The target is a cupin domain-containing protein from Pseudomonadota, annotated as an (S)-ureidoglycine aminohydrolase. The sequence considered here may be a single domain of it.

Target sequence: MQTISFSNPPASQTQRRLADLPDRVVEGDPNHVTEIQYESPDKSLLAGSWTSTPGKWHAFTERDEFCFIVYGHCRLISDTGESNTYKGGDAFLIPNGFKGYWEVLEETRKHFVIRQY

The binding site is built mainly from strands and the loops beside them. The starting design is a helical minibinder of 71 residues.

Starting sequence: QEEEEEFDEDDEEIARELEELAQQFREALEQGRLTIAMAREYRRAYKRYQKRFKPSEELSDIFVQAVLLLQ

Backbone model:
Amino acid sequence: MQTISFSNPPASQTQRRLADLPDRVVEGDPNHVTEIQYESPDKSLLAGSWTSTPGKWHAFTERDEFCFIVYGHCRLISDTGESNTYKGGDAFLIPNGFKGYWEVLEETRKHFVIRQY
Amino acid sequence: QEEEEEFDEDDEEIARELEELAQQFREALEQGRLTIAMAREYRRAYKRYQKRFKPSEELSDIFVQAVLLLQ
């Protein structure tokens, strides 16, 4: 058994234009490219990378998500109005129960680990 | 043996729900009409299903897509 590098070729890759989802986008025309590096057998843990173009969209959660920002400039804005800004080199966790928005100010790439409930 | 049959009633409903939601998800994907609500419903139904059954590759792939859609 070996460690899994986020530099490895992804097992899968998908693209999604958020405007294709009803009522998701608040501002801009964000496009997500998502790469998966690891899926636990029961899919309760997913790890990979994601790249987003600028925009703002409704953030939903029923999971914990660890994020490490590889490059870019983004914000997590809660429904209560609290805002936190992140750039390349920053790491943060979006806890289960968070409600608010992602805002991407410049093309942003993250590594993520998602834990499902 | 009779306990298995009572268990089967709940299992039958859980399986039917996920199969219906998977079909809806596939259709919406092909038509470009996926919604966040569909992703959330599928994710929740999948979690109930996998506690009782081993999901097929197809059902598991939809689950991963639903989870990633919520990012």
């Amino acid at each position: 058994m070996q460690t899994i590098s986020f530099s490895n070729p992804p097992a899968s890759q998908t693209q999604r234009r958020l405007a294709d989802l009803p009522d998701r986008v608040v501002e801009g025309d964000p496009n997500h490219v998502t790469e998966i590096q690891y899926e636990s057998p029961d899919k309760s843990l997913l790890a990979g990378s994601w790249t987003s173009t600028p925009g703002k969209w409704h953030a939903f959660t029923e999971r914990d998500e660890f994020c490490f920002i590889v490059y870019g400039h983004c914000r997590l804005i809660s429904d209560t109005g609290e805002s936190n800004t992140y750039k390349g080199g920053d790491a943060f966790l979006i806890p289960n129960g968070f409600k608010g928005y992602w805002e991407v100010l410049e093309e942003t790439r993250k590594h993520f680990v998602i834990r499902q409930y | 043996q009779e306990e298995e049959e009572e268990f089967d009633e709940d299992d039958e409903e859980i399986a039917r729900e996920l199969e219906e939601l998977a079909q809806q998800f596939r259709e919406a994907l092909e038509q470009g009409r996926l919604t966040i609500a569909m992703a959330r419903e599928y994710r929740r139904a999948y979690k109930r299903y996998q506690k009782r059954f081993k999901p097929s590759e197809e059902l598991s792939d939809i689950f991963v897509q639903a989870v990633l859609l919520l990012q």

The target's strands present hydrophobic side chains, including L46, W50, F112 and I114, along with the acidic E65. Charged residues such as R16, R24, K43, E62 and R63 also line the site. The binder lays the end of its third helix and its terminal Q71 against the strands, while its second helix faces target F60 and E62. All structures and changes in binding described here are computational predictions, not laboratory measurements. Each variant is compared with the baseline, the best design up to that point.

## Variant 1: R44->K and V67->R

Together, R44->K and V67->R are predicted to weaken binding greatly, and neither is kept. Binder R44, in the second helix, has no stable target contact, whereas V67, in the third, rests against target L46, I114 and Q116. The variant cannot be placed reliably. A long, charged arginine plausibly suits this largely nonpolar patch poorly, but the two edits are not separated.

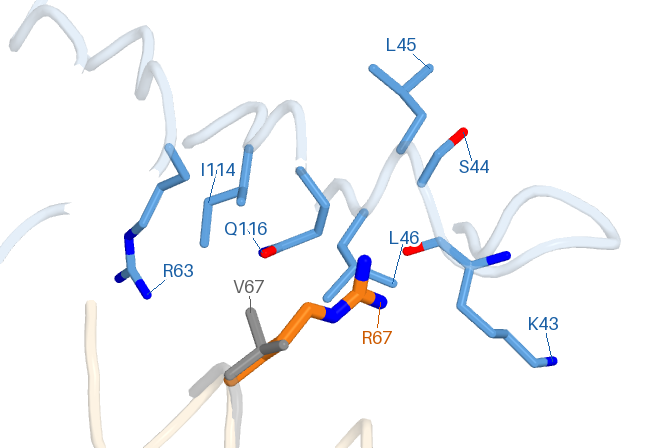
V67->R is overlaid on the earlier pose near target L46, I114 and Q116, with the old side chain gray, the new one orange and target residues blue. These views use one predicted model apiece and draw its polar contacts as dashes; the text goes by what most predictions agree on, which may be fewer bonds.

## Variant 2: R40->V and Q71->Y

The pair R40->V and Q71->Y is expected to hurt severely, so the baseline stands. Binder R40 forms a salt bridge with target E62, and binder Q71 lies against target W50, F112 and I114 while hydrogen bonding to E65. Valine cannot form the bridge and tyrosine may crowd the terminal site, though with no dependable pose either explanation is tentative.

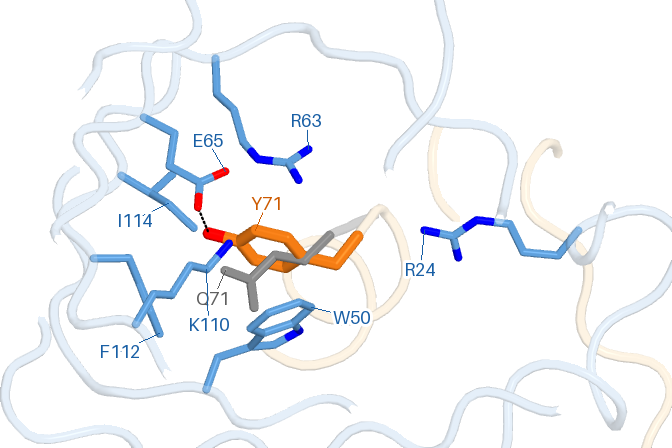
Q71->Y is shown among target W50, E65, F112 and I114.

## Variant 3: F63->N and L69->K

With F63->N and L69->K, predicted binding is far weaker, and both edits are dropped. In the baseline's third helix, F63 leans on target K43 and Q116, and L69 on target R16 and L21. Both replacements are polar and may sacrifice nonpolar packing, but the variant's placement is too uncertain to show what is lost.

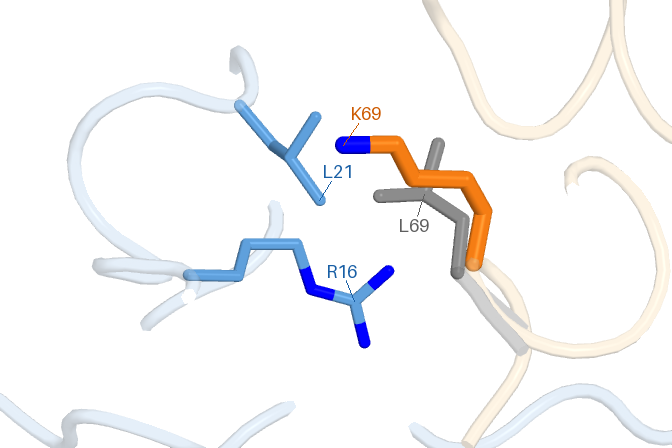
L69->K is shown beside target R16 and L21.

## Variant 4: R44->L

R44->L is predicted to leave binding about the same and is not adopted. Neither side chain holds a steady contact with the target. This tolerance suggests, without proving, that V67->R is the more damaging edit in variant 1.

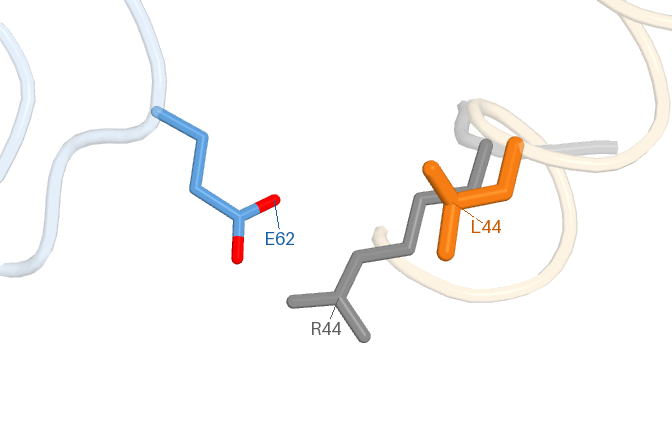
R44->L is shown with target E62.

## Variant 5: V67->D

V67->D is expected to hurt, so valine stays. Aspartate gains a salt bridge to target R63 and a hydrogen bond to Q116, but gives up valine's contact with L46 and I114. Neighbouring binder L68 also loses target F112. The new polar interactions apparently do not repay the lost hydrophobic packing.

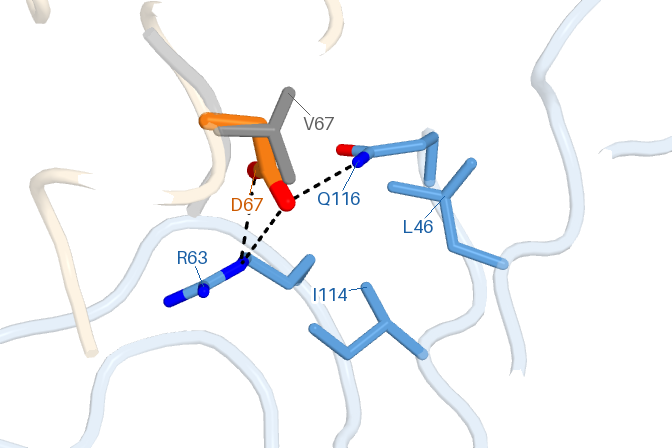
V67->D is shown with target L46, R63, I114 and Q116.

## Variant 6: K47->E

The charge reversal K47->E is predicted to weaken binding and is discarded. This second-helix lysine only grazes target Y117, and glutamate likewise just brushes Q116 and Y117. Such faint contacts do not explain the result.

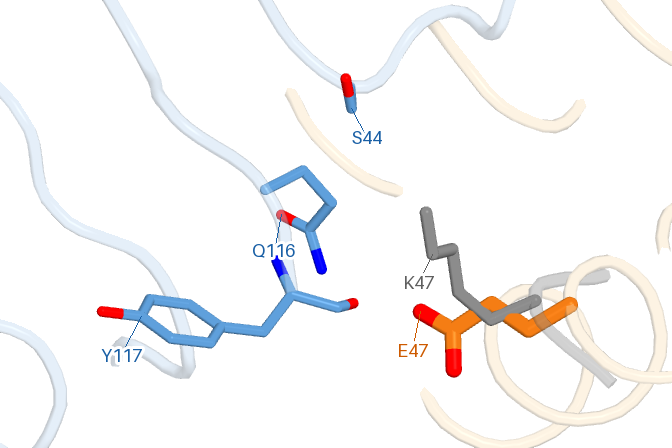
K47->E is shown near target S44, Q116 and Y117.

## Variant 7: L70->W

L70->W is predicted to strengthen binding and enters the baseline. At the end of the third helix, leucine interacts through a backbone hydrogen bond to target R24, while tryptophan makes only glancing contact with R24, F60 and R63. Elsewhere, binder L29 gains target R16, but binder T35, I36 and V64 each lose some packing. The larger ring may cover this surface better, although the contacts offer no clear explanation.

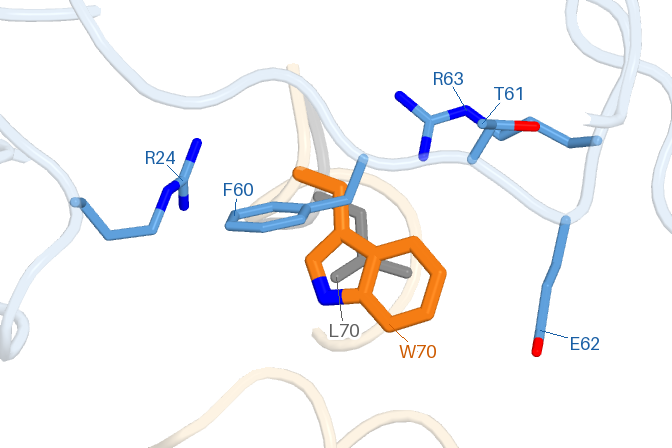
L70->W is shown beside target R24, F60 and R63.

## Variant 8: G32->K

G32->K is expected to help and is carried forward. In the loop between the binder's first two helices, glycine scarcely reaches target D20, L21 and P22. Lysine extends along D20 and forms a salt bridge with it. This charge pairing is the likely source of the gain, which comes despite binder L29 losing target R16.

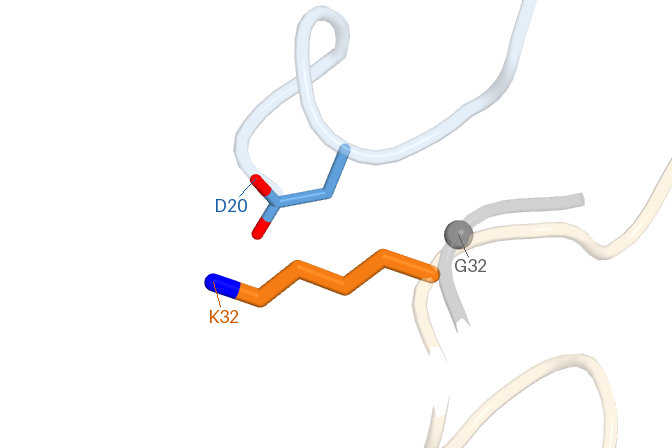
G32->K is shown with target D20.

## Variant 9: L69->M

With L69->M, predicted binding is essentially unchanged, and leucine remains. Methionine preserves the contact with target R16 and L21 and the backbone hydrogen bond to R24. Either hydrophobic side chain seems adequate here.

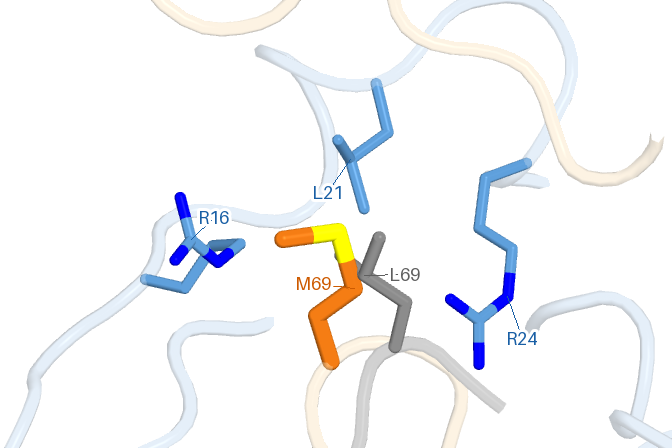
L69->M is shown with target R16, L21 and R24.

## Variant 10: R43->V and F63->K

Combining R43->V with F63->K is predicted to weaken binding sharply, and the pair is rejected. Valine loses binder R43's salt bridge to target E62, although binder R44 forms one in its place. At binder position 63, lysine hydrogen bonds to target Q116 and the backbone of K43, but replaces an aromatic ring with a positive charge near that target lysine. Either change could account for the loss.

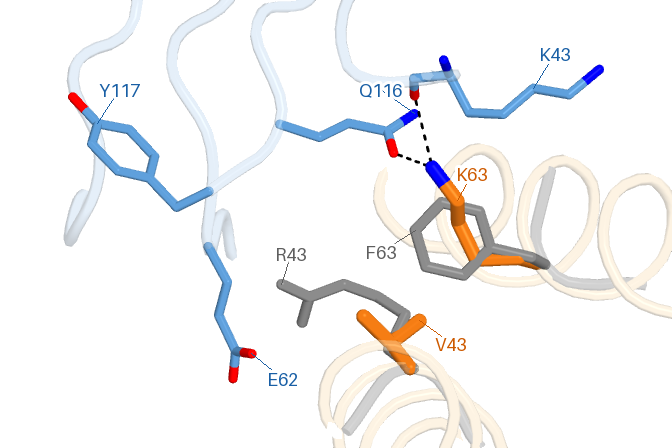
F63->K and R43->V are shown with target K43, E62, Q116 and Y117.

## Variant 11: K32->I

K32->I is expected to hurt greatly, so lysine is retained. Isoleucine cannot form the salt bridge to target D20, and no trustworthy pose emerges. Because the original glycine also lacks that bridge, a further cost seems likely, perhaps the poor fit of a branched, nonpolar residue in this loop.

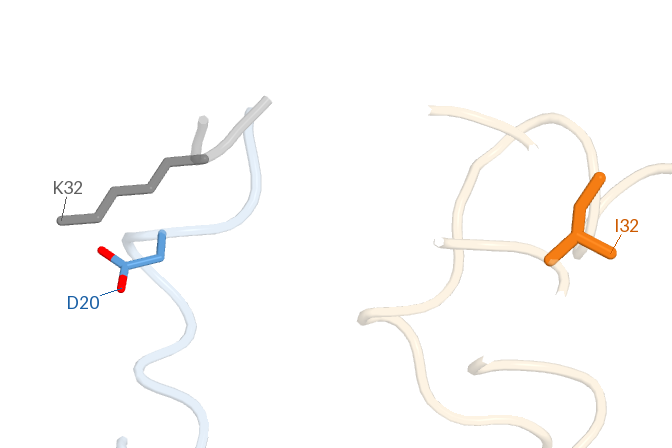
K32->I is overlaid on the earlier pose beside target D20.

## Variant 12: F63->Y and L68->I

Together, F63->Y and L68->I are predicted to strengthen binding, and both join the baseline. Tyrosine stays against target K43 but leaves Q116, while isoleucine keeps target T34 but leaves target I36 and F112. Elsewhere, binder L29 regains target R16, W70 settles against target R24, and V67 recovers a backbone hydrogen bond to target R63, although L69 loses target L21. The benefit may come from a reseating of the binder and cannot be assigned to either edit alone.

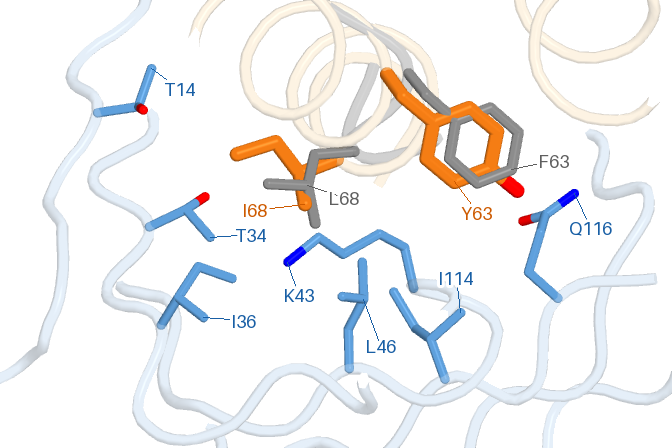
L68->I and F63->Y are shown with target T34, I36, K43 and Q116.

## Variant 13: L34->F and I36->F

L34->F with I36->F is expected to hurt severely, and neither is adopted. Binder L34, in the loop, only skims target L21 and P22, while binder I36, in the second helix, contacts target F60. The phenylalanines reach further, F34 to target R16 and L21, and F36 to L21, R24 and F60. However, binder K32 loses its salt bridge and V67 its backbone hydrogen bond, suggesting that the added bulk displaces more valuable interactions.

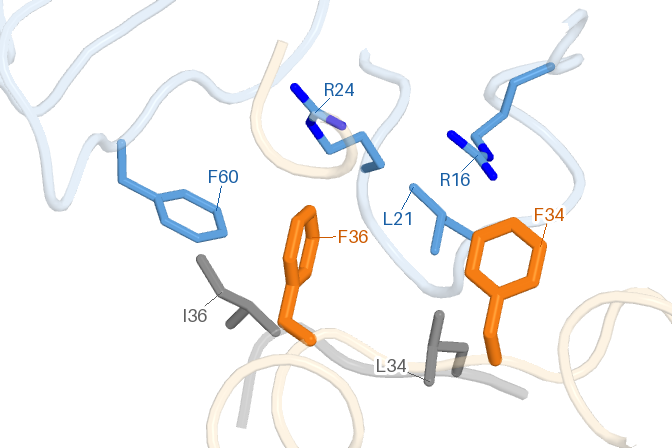
I36->F and L34->F are shown with target R16, L21, R24 and F60.

## Variant 14: W70->L

The reversion W70->L is predicted to weaken binding, so tryptophan stays. Its ring lies against target R24, which leucine hardly reaches. This agrees with variant 7 and suggests that a broad aromatic face suits the arginine side chain.

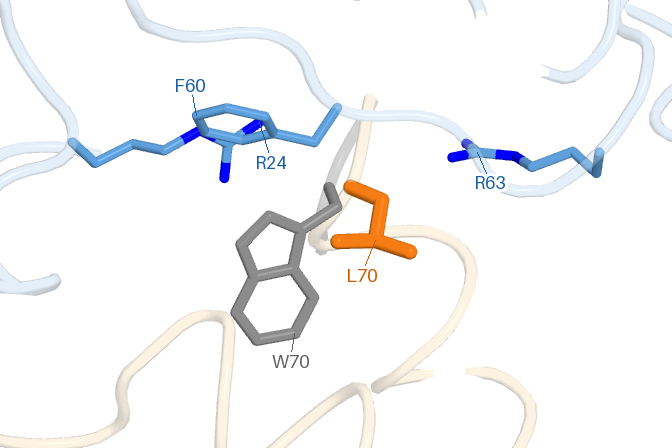
W70->L is shown with target R24, F60 and R63.

## Variant 15: L34->H

With L34->H, predicted binding is weaker, and the baseline is unchanged. Histidine contacts target L21 more firmly than leucine does, and binder T35 and I36 gain packing nearby, but W70 comes away from target R24. As in variant 13, a ring at this position may shift the binder at the expense of other contacts.

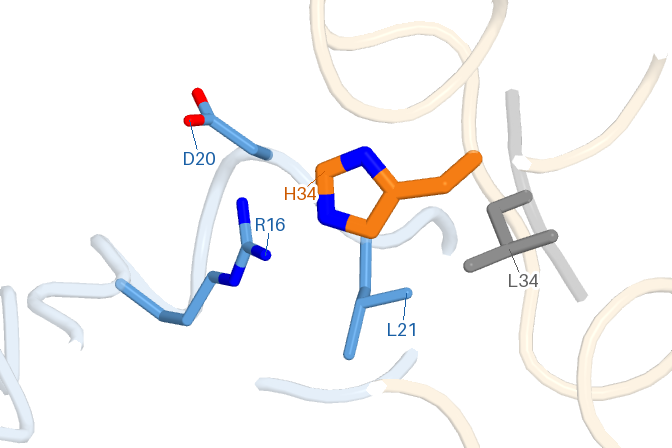
L34->H is shown with target R16, D20 and L21.

## Variant 16: L29->W and Q71->W

The pair L29->W and Q71->W is predicted to weaken binding greatly and is not kept. Binder position 29, in the first helix, contacts target R16 with either side chain. At the terminus, tryptophan retains target W50, F112 and I114 and adds T34 and K110, but presses against E65 without glutamine's hydrogen bond. Covering that carboxylate without a partner may be costly, though the edits are not tested separately.

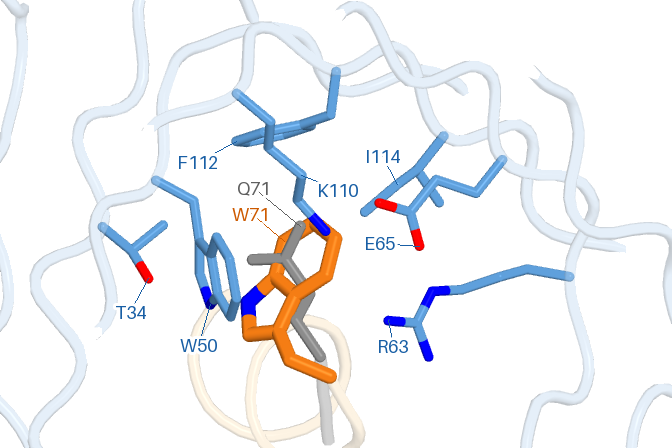
Q71->W is shown among target W50, E65, K110, F112 and I114.

## The resulting design

The best design is variant 12, which carries G32->K, F63->Y, L68->I and L70->W. It is predicted to bind far better than the starting design, and its interface is modelled with confidence.

Final sequence: QEEEEEFDEDDEEIARELEELAQQFREALEQKRLTIAMAREYRRAYKRYQKRFKPSEELSDIYVQAVILWQ

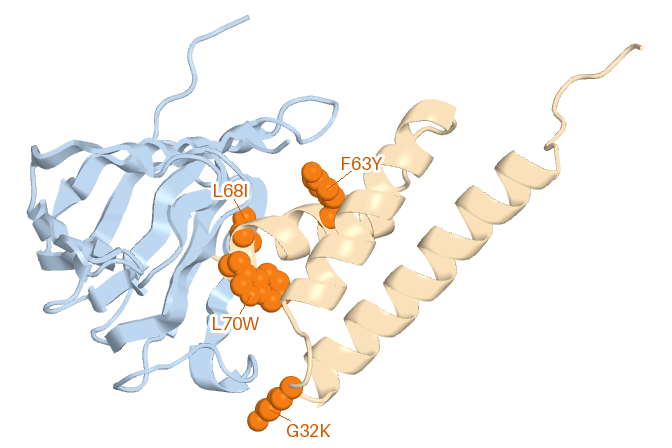
The final complex is shown with the target pale blue, the binder pale orange and the side chains that differ from the start as orange spheres.

The predictions favour a binder anchored by the end of its third helix. Position 67 suits a compact hydrophobic residue against target L46 and I114, position 69 accepts leucine or methionine beside target R16, and position 70 prefers tryptophan to leucine against target R24. Glutamine at 71 combines contact with target W50, F112 and I114 with a hydrogen bond to E65. Tyrosine at 63 and isoleucine at 68 are favoured as a pair.

Around this core, the favoured designs match the target's acidic residues with positive charges: binder K32 with target D20, and binder R40 and R43 with target E62. The evidence for those arginines, as for Q71, comes only from paired edits. The predictions disfavour charge at binder position 67, glutamate at 47, isoleucine at 32 and rings at 34. Less certainly, they also disfavour nonaromatic polar residues at 63 and large aromatics at 71. Added contact is not expected to help when it costs the binder its established packing and charge pairs.